Side-chain swaps in an antibody Fv against a bacterial DUF2185 protein

The surface that the binder covers on this bacterial DUF2185 domain-containing protein consists mainly of strands, rich in aromatic and aliphatic side chains, and of polar and acidic loops. The structures and binding effects described here are model predictions, and experiments might show otherwise.

Target sequence: MKKWLFNDDPNVAVITTKNILSRKMDITRVFHDSDDGMWQFLDSSEDITENDAVIVGLKEIVDLDKTINELHTLPLGWSAYRDDKNSNWMLHRS

Starting Fv: VH: EVQLQESGAELMKPGASVKISCKATGYKFTEHFTEWIKQRPGHSLEWIGEIDPLHGRLYYNEKVKGKVTFTADASSNTAYMQLSSLTSEDSAVYYCARRGNMNYYWGQGTTLTVSS VL: DIELTQSPATLSVTPGDSVSLSCRASQSVGDQLHWYQQKSHESPRLLIKYADELVSGIPSRFSGSGSGTDFTLSINSVETEDFGVYFCQQLLIAPFTFGGGTKLDIK

A model of the two together, with the target as the first chain:
Amino acid sequence: MKKWLFNDDPNVAVITTKNILSRKMDITRVFHDSDDGMWQFLDSSEDITENDAVIVGLKEIVDLDKTINELHTLPLGWSAYRDDKNSNWMLHRS
Amino acid sequence: EVQLQESGAELMKPGASVKISCKATGYKFTEHFTEWIKQRPGHSLEWIGEIDPLHGRLYYNEKVKGKVTFTADASSNTAYMQLSSLTSEDSAVYYCARRGNMNYYWGQGTTLTVSS
Amino acid sequence: DIELTQSPATLSVTPGDSVSLSCRASQSVGDQLHWYQQKSHESPRLLIKYADELVSGIPSRFSGSGSGTDFTLSINSVETEDFGVYFCQQLLIAPFTFGGGTKLDIK
Repeated sequence: MKKWLFNDDPNVAVITTKNILSRKMDITRVFHDSDDGMWQFLDSSEDITENDAVIVGLKEIVDLDKTINELHTLPLGWSAYRDDKNSNWMLHRS
Repeated sequence: EVQLQESGAELMKPGASVKISCKATGYKFTEHFTEWIKQRPGHSLEWIGEIDPLHGRLYYNEKVKGKVTFTADASSNTAYMQLSSLTSEDSAVYYCARRGNMNYYWGQGTTLTVSS
Repeated sequence: DIELTQSPATLSVTPGDSVSLSCRASQSVGDQLHWYQQKSHESPRLLIKYADELVSGIPSRFSGSGSGTDFTLSINSVETEDFGVYFCQQLLIAPFTFGGGTKLDIK
């Protein structure tokens, strides 16, 4: 039985991109915003705009990319990035 | 072919400010972080920080906060690092770099000399 | 900040000797420890990534080992082109710190 690792509920609203949901791009940048606790899961595309942003449940992101589980303890006000989906996460305090 | 070309050597007086440039070619500048690294003669490499030009995010080593300012100009594919209130401790080679999947792509280094 | 301590500071060897260089982290960095070679007046050159992955084009006499806090760069049968300074860097948590370096001198 697969355990849910995040403290956040699986249904919490998070921000991602159309390209990530369509699997055109990998998740390479993750932000855990201190202001409101929002999670953002972004790609490296220079063309990200409001039209590219999509709100989904956190479980949808984890189901799309299991490596996101490595970030379940990422604190508020921290961010993570990696070069590609096969690379390890590098963490910053935002 | 990935290349980072830094501005030329600088000879500066204490108290002045200097701006070092790093022009990127051979890749999409805004899709990659530009990193800045300091190396004083005979000393180790010191990570200064990085800029994410895509999201406008700046990450400074706390030890250089207030000394260093990063900017970037996407139209010219150029990153900048400004150092203020120069002292002899700022005399060093300054590298810009882009981290890739396989390799770290370094600029040639900019030598800054601060003397009275 | 994660501190990386390299030892020894200087190592003098004869070509053909085998050497090991140490890098110790003040807290675990998993496998996110990378090794560089820097020759005089040059930019650093990546040798080993993720503790033990040899970079394409780097001679097989170089190898890396370790995880967590203790890491080793090994050079089997040192050649004259290997002299220079060797640095480790952690890329887990910013600031992405470097070790103090080990200078490899030809005796």

Numbering is sequential along each chain, with VH and VL marking the binder's heavy and light variable domains. Each round is compared with the reference, the best design so far. Initially this is the starting Fv, which has no reliable placement on the target and hence no assignable contacts.

Round 1. VL isoleucine 93, in CDR-L3, changes to serine. With this swap, the predicted affinity for the target falls. The binder remains unplaced, so no contact explains the result.

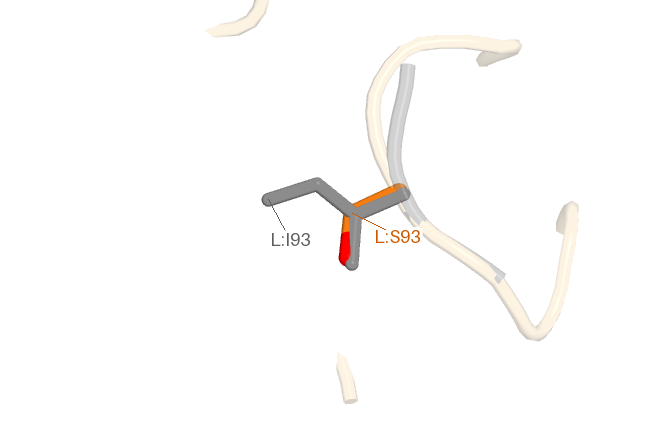
VL isoleucine 93 to serine, with the old side chain gray and the new one orange; target residues, blue in close-ups, are too distant to appear here. Only one of the repeated predictions is pictured each time, with dashes for its possible hydrogen bonds; the text counts only contacts that most of the models share.

Round 2. VH arginine 57, in CDR-H2, changes to leucine. The variant is predicted to bind more weakly than the reference. A positive charge is removed, but its role cannot be read from so uncertain a complex.

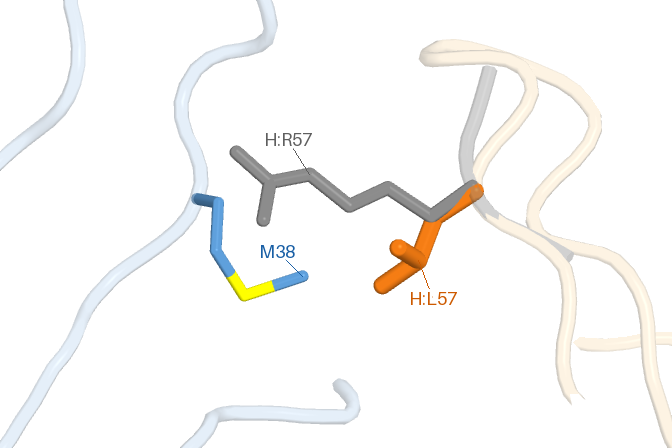
VH arginine 57 to leucine, with target Met38.

Round 3. VH aspartate 52, also in CDR-H2, changes to glycine. The modelled association seems to deteriorate. No dependable binding geometry emerges to suggest why.

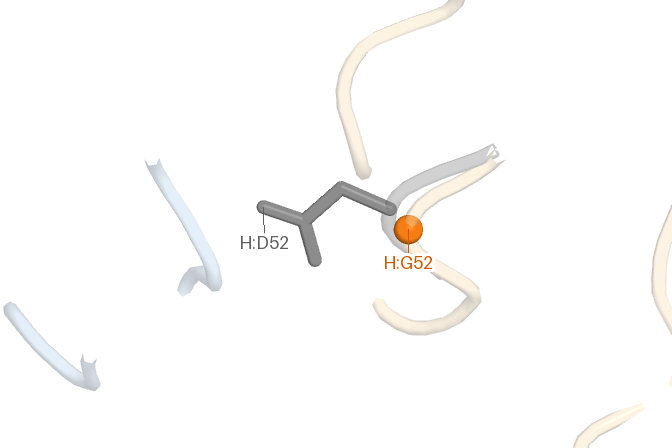
VH aspartate 52 to glycine, with no target residue near enough to draw.

Round 4. Three swaps come together: VH tyrosine 59 to valine in CDR-H2, VL glutamine 32 to glutamate in CDR-L1, and VL leucine 91 to histidine in CDR-L3. Predicted affinity drops. The placement stays uncertain, and the swaps' effects cannot be separated.

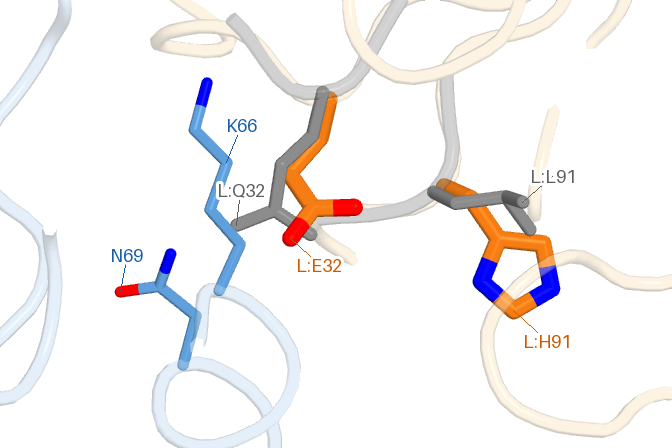
VL glutamine 32 to glutamate and leucine 91 to histidine, with target Lys66 and Asn69.

Round 5. VL glutamine 32 alone changes to tyrosine. This variant is expected to bind less well than the reference. The new ring has no trustworthy contacts to interpret.

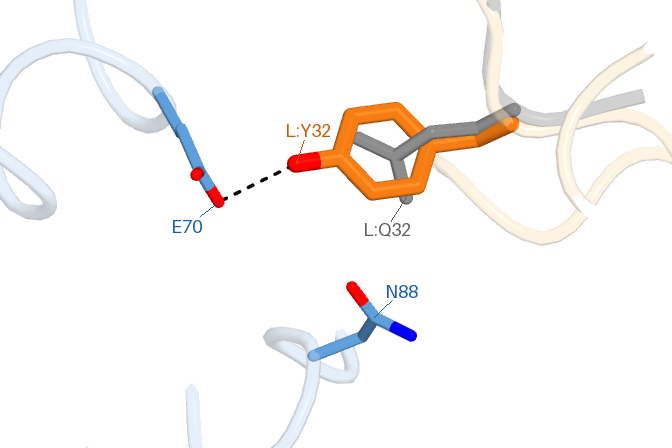
VL glutamine 32 to tyrosine, with target Glu70 and Asn88.

Round 6. VH aspartate 52 changes to tryptophan. The computed association seems to worsen, again without a settled pose. Since both the smallest and largest replacements lose ground, the aspartate itself may be useful.

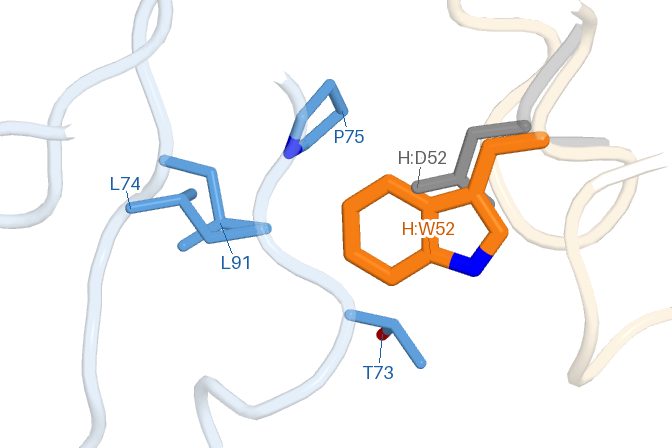
VH aspartate 52 to tryptophan, with target Thr73, Leu74, Pro75 and Leu91.

Round 7. CDR-H2 takes three swaps: VH leucine 54 to histidine, arginine 57 to serine and tyrosine 59 to phenylalanine. Predicted affinity declines, leaving the starting Fv as the reference. The complex remains ill defined, and no single swap can be blamed.

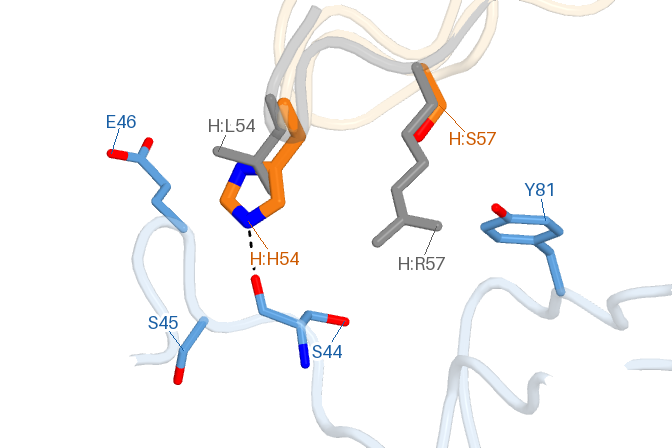
VH leucine 54 to histidine and arginine 57 to serine, with target Ser44, Ser45, Glu46 and Tyr81.

Round 8. VL leucine 92, in CDR-L3, changes to lysine. The variant is predicted to bind more strongly, and it becomes the reference. The binder now has a credible placement, with a backbone-to-backbone hydrogen bond between VL Lys92 and Leu91 in a target strand. Because this bond does not use the side chain, lysine may help indirectly, perhaps by tolerating solvent better than leucine.

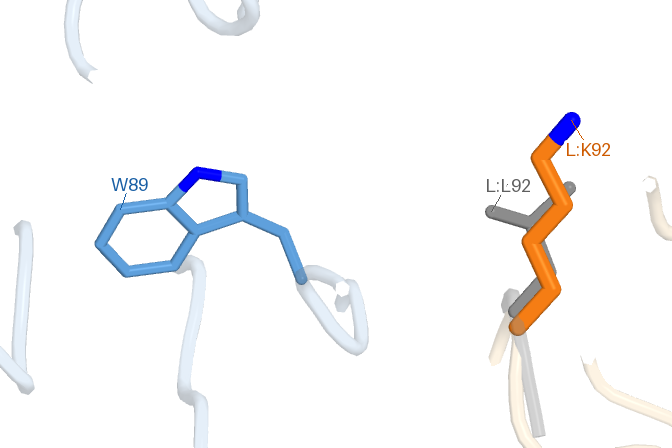
VL leucine 92 to lysine, with target Trp89.

Round 9. VH tyrosine 59, which rests against target His92, changes to tryptophan. Predicted affinity falls sharply. The defined pose is lost, possibly because the larger indole does not fit against the target's strands.

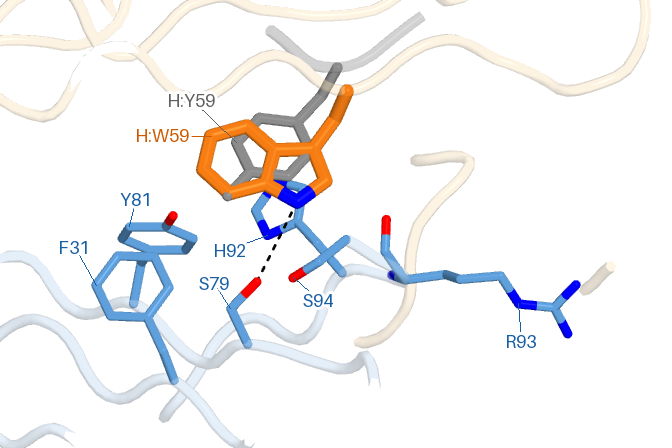
VH tyrosine 59 to tryptophan, with target Phe31, Ser79, Tyr81, His92, Arg93 and Ser94.

Round 10. VH leucine 54, lying against target Ser44 and Glu46, changes to phenylalanine. The variant is expected to bind far more weakly than the reference. It can no longer be placed reliably, suggesting that this target loop accommodates a branched aliphatic group better than a rigid ring.

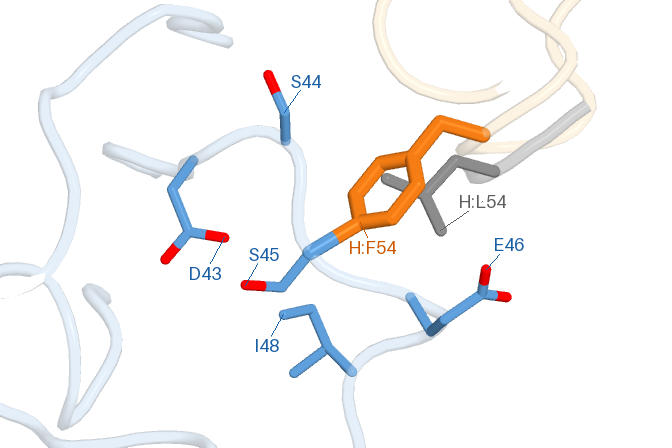
VH leucine 54 to phenylalanine, with target Asp43, Ser44, Ser45, Glu46 and Ile48.

Round 11. VL tyrosine 50, a CDR-L2 residue that grazes target Ser87 and Asn88, changes to phenylalanine. The modelled association seems to deteriorate severely, and the placement becomes uncertain. The hydroxyl may matter beside this polar loop, although such slight contacts do not explain so large a loss.

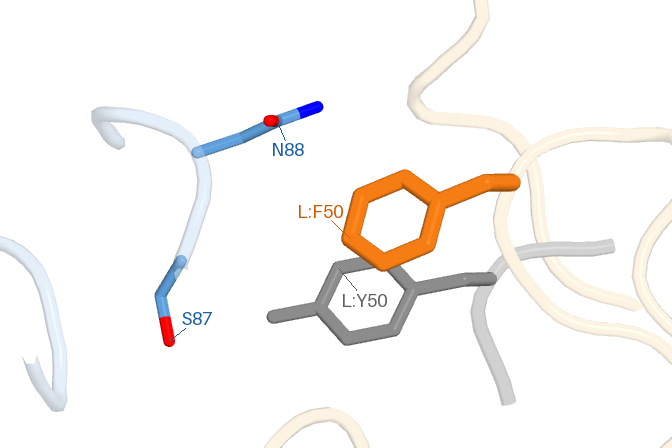
VL tyrosine 50 to phenylalanine, with target Ser87 and Asn88.

Round 12. VL alanine 94, in CDR-L3, changes to glycine; the alanine touches target His92 and shares a backbone hydrogen bond with target Leu91. Predicted affinity rises, and the swap is kept. Glycine preserves the bond but gives up the His92 contact. Meanwhile VH Trp47 meets target His92, VH Glu50 hydrogen-bonds to target Tyr81, and VH Lys28 reaches target Glu46. Removing the methyl group plausibly lets VH settle closer.

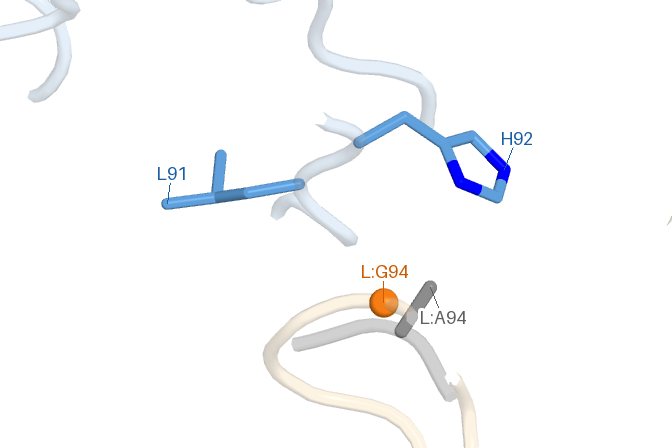
VL alanine 94 to glycine, with target Leu91 and His92.

Round 13. VH tyrosine 59, now hydrogen-bonded to target Ser79 and touching target Ser79, His92 and Ser94, changes to phenylalanine. The variant is expected to bind more strongly than the reference, and replaces it. The ring keeps all three packing partners without the hydrogen bond, and VH Glu31 gains contact with target Ser44. The site apparently values the compact ring more than the hydroxyl, which may be costly to bury.

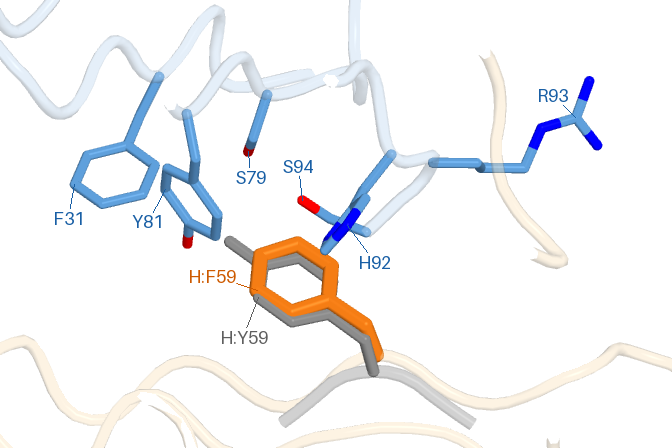
VH tyrosine 59 to phenylalanine, with target Phe31, Ser79, Tyr81, His92, Arg93 and Ser94.

Round 14. VH histidine 55 changes to leucine in CDR-H2, VH glycine 100 to tyrosine in CDR-H3, and VL glutamine 32 to asparagine. The histidine contacts target Arg29, Phe31 and Leu42 and hydrogen-bonds to the backbone of target Asp43. The glycine skims target Asp83, while the glutamine touches target Asn88 and hydrogen-bonds to the backbone of target Trp89. With these swaps, the modelled association seems to improve, and all three are carried forward. VH Leu55 retains only target Arg29 and Phe31, VH Tyr100 lies against target Asp83, and VL Asn32 both touches and hydrogen-bonds to target Asn88. VH Leu54 gains packing with target Arg29, as does VL Tyr50 with target Asn88. Lost are the salt bridge from VH Arg57 to target Asp33 and the contacts of VH Phe33 and Phe59 with target Arg29 and Ser79, respectively. A closer fit along the target's Asp83 to Asn88 stretch may outweigh these losses, but no swap can be credited alone.

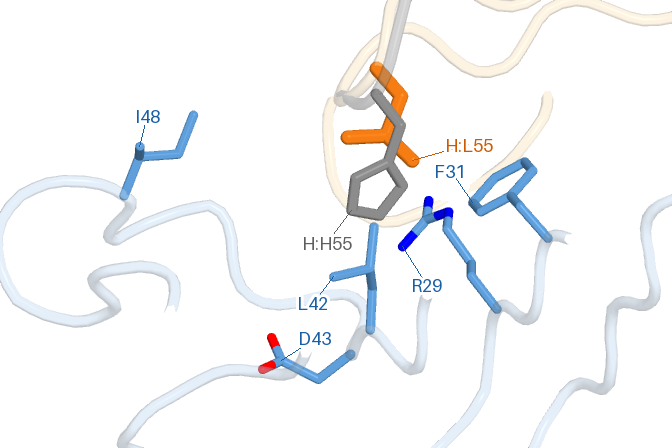
VH histidine 55 to leucine, with target Arg29, Phe31, Leu42, Asp43 and Ile48.

Round 15. VL asparagine 32, packed against and hydrogen-bonded to target Asn88, changes to tyrosine. Predicted affinity drops steeply. No reliable pose survives, probably because the bulky ring cannot reproduce the short amide's fit.

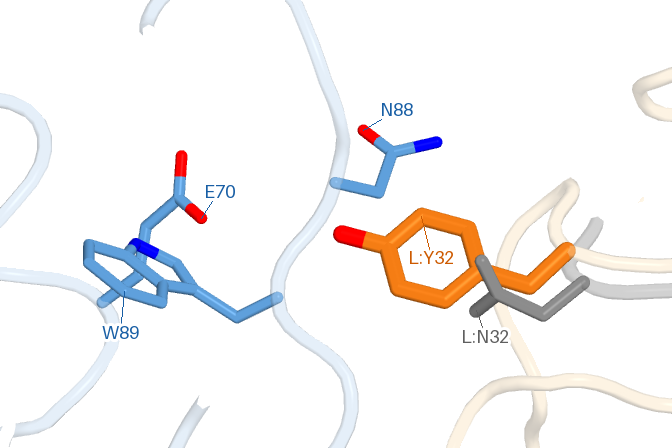
VL asparagine 32 to tyrosine, with target Glu70, Asn88 and Trp89.

Round 16. VH arginine 99, a CDR-H3 residue in marginal contact with target Asp83 and Met90, changes to methionine. The variant is expected to bind much more weakly than the reference. Methionine only brushes target Asp83. VH Glu50 and Met102 gain packing with target His92 and Met90, respectively, while VH Leu54 loses target Arg29. These shifts hardly explain the drop, which may reflect the loss of positive charge near an acidic loop.

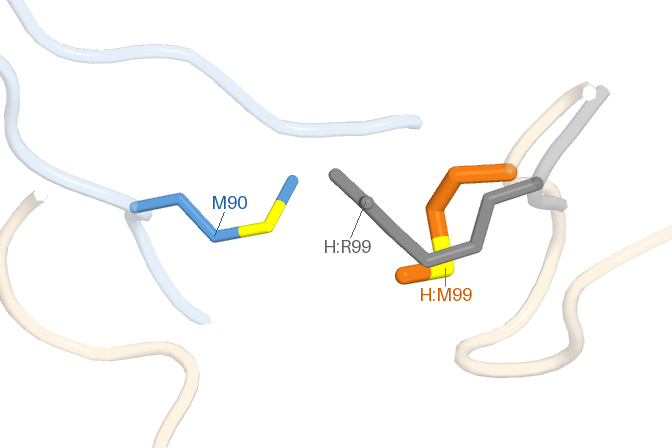
VH arginine 99 to methionine, with target Met90.

The best design is that of round 14, which is predicted to bind far better than the start and has a confidently modelled interface. It carries the new residues VH Leu55, Phe59 and Tyr100 and VL Asn32, Lys92 and Gly94.

Final Fv: VH: EVQLQESGAELMKPGASVKISCKATGYKFTEHFTEWIKQRPGHSLEWIGEIDPLLGRLFYNEKVKGKVTFTADASSNTAYMQLSSLTSEDSAVYYCARRYNMNYYWGQGTTLTVSS VL: DIELTQSPATLSVTPGDSVSLSCRASQSVGDNLHWYQQKSHESPRLLIKYADELVSGIPSRFSGSGSGTDFTLSINSVETEDFGVYFCQQLKIGPFTFGGGTKLDIK

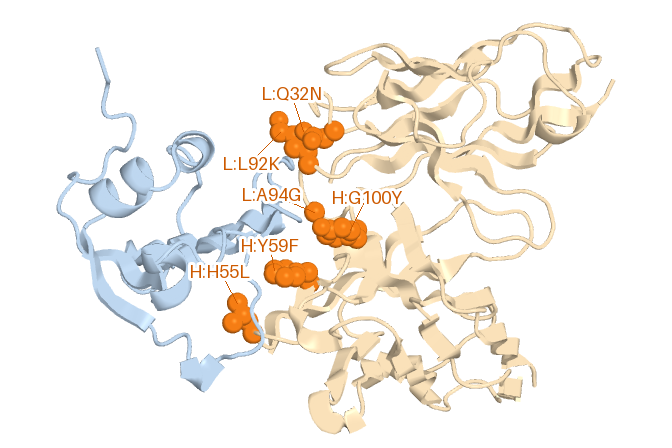
The final complex, with the target pale blue, the binder pale orange and the side chains that differ from the start as orange spheres.

Against this target, the predictions favor a CDR-L3 that pairs its backbone with target Leu91, using lysine at VL 92 and glycine at VL 94. Hydrophobic side chains cover the strands: VL Leu91, Ile93 and Phe96 together meet target Trp78, Met90, Leu91 and His92, while VH Phe33, Trp47 and Phe59 share target Tyr81 and His92. Target Arg29 takes a salt bridge from VH Asp52 and aliphatic packing from VH Leu54 and Leu55.

At the loops, the predictions favor polar partners. VH Thr30 and Glu31 hydrogen-bond to target Glu46, VL Asp31, Asn32 and Tyr50 do so to target Asn88, and VH Tyr100 and Asn101 engage target Asp83. The predictions disfavor added aromatic bulk at VH 54, VH 59 and VL 32, as well as removal of the VL Tyr50 hydroxyl or the VH Arg99 charge, even when those residues appear to make little contact.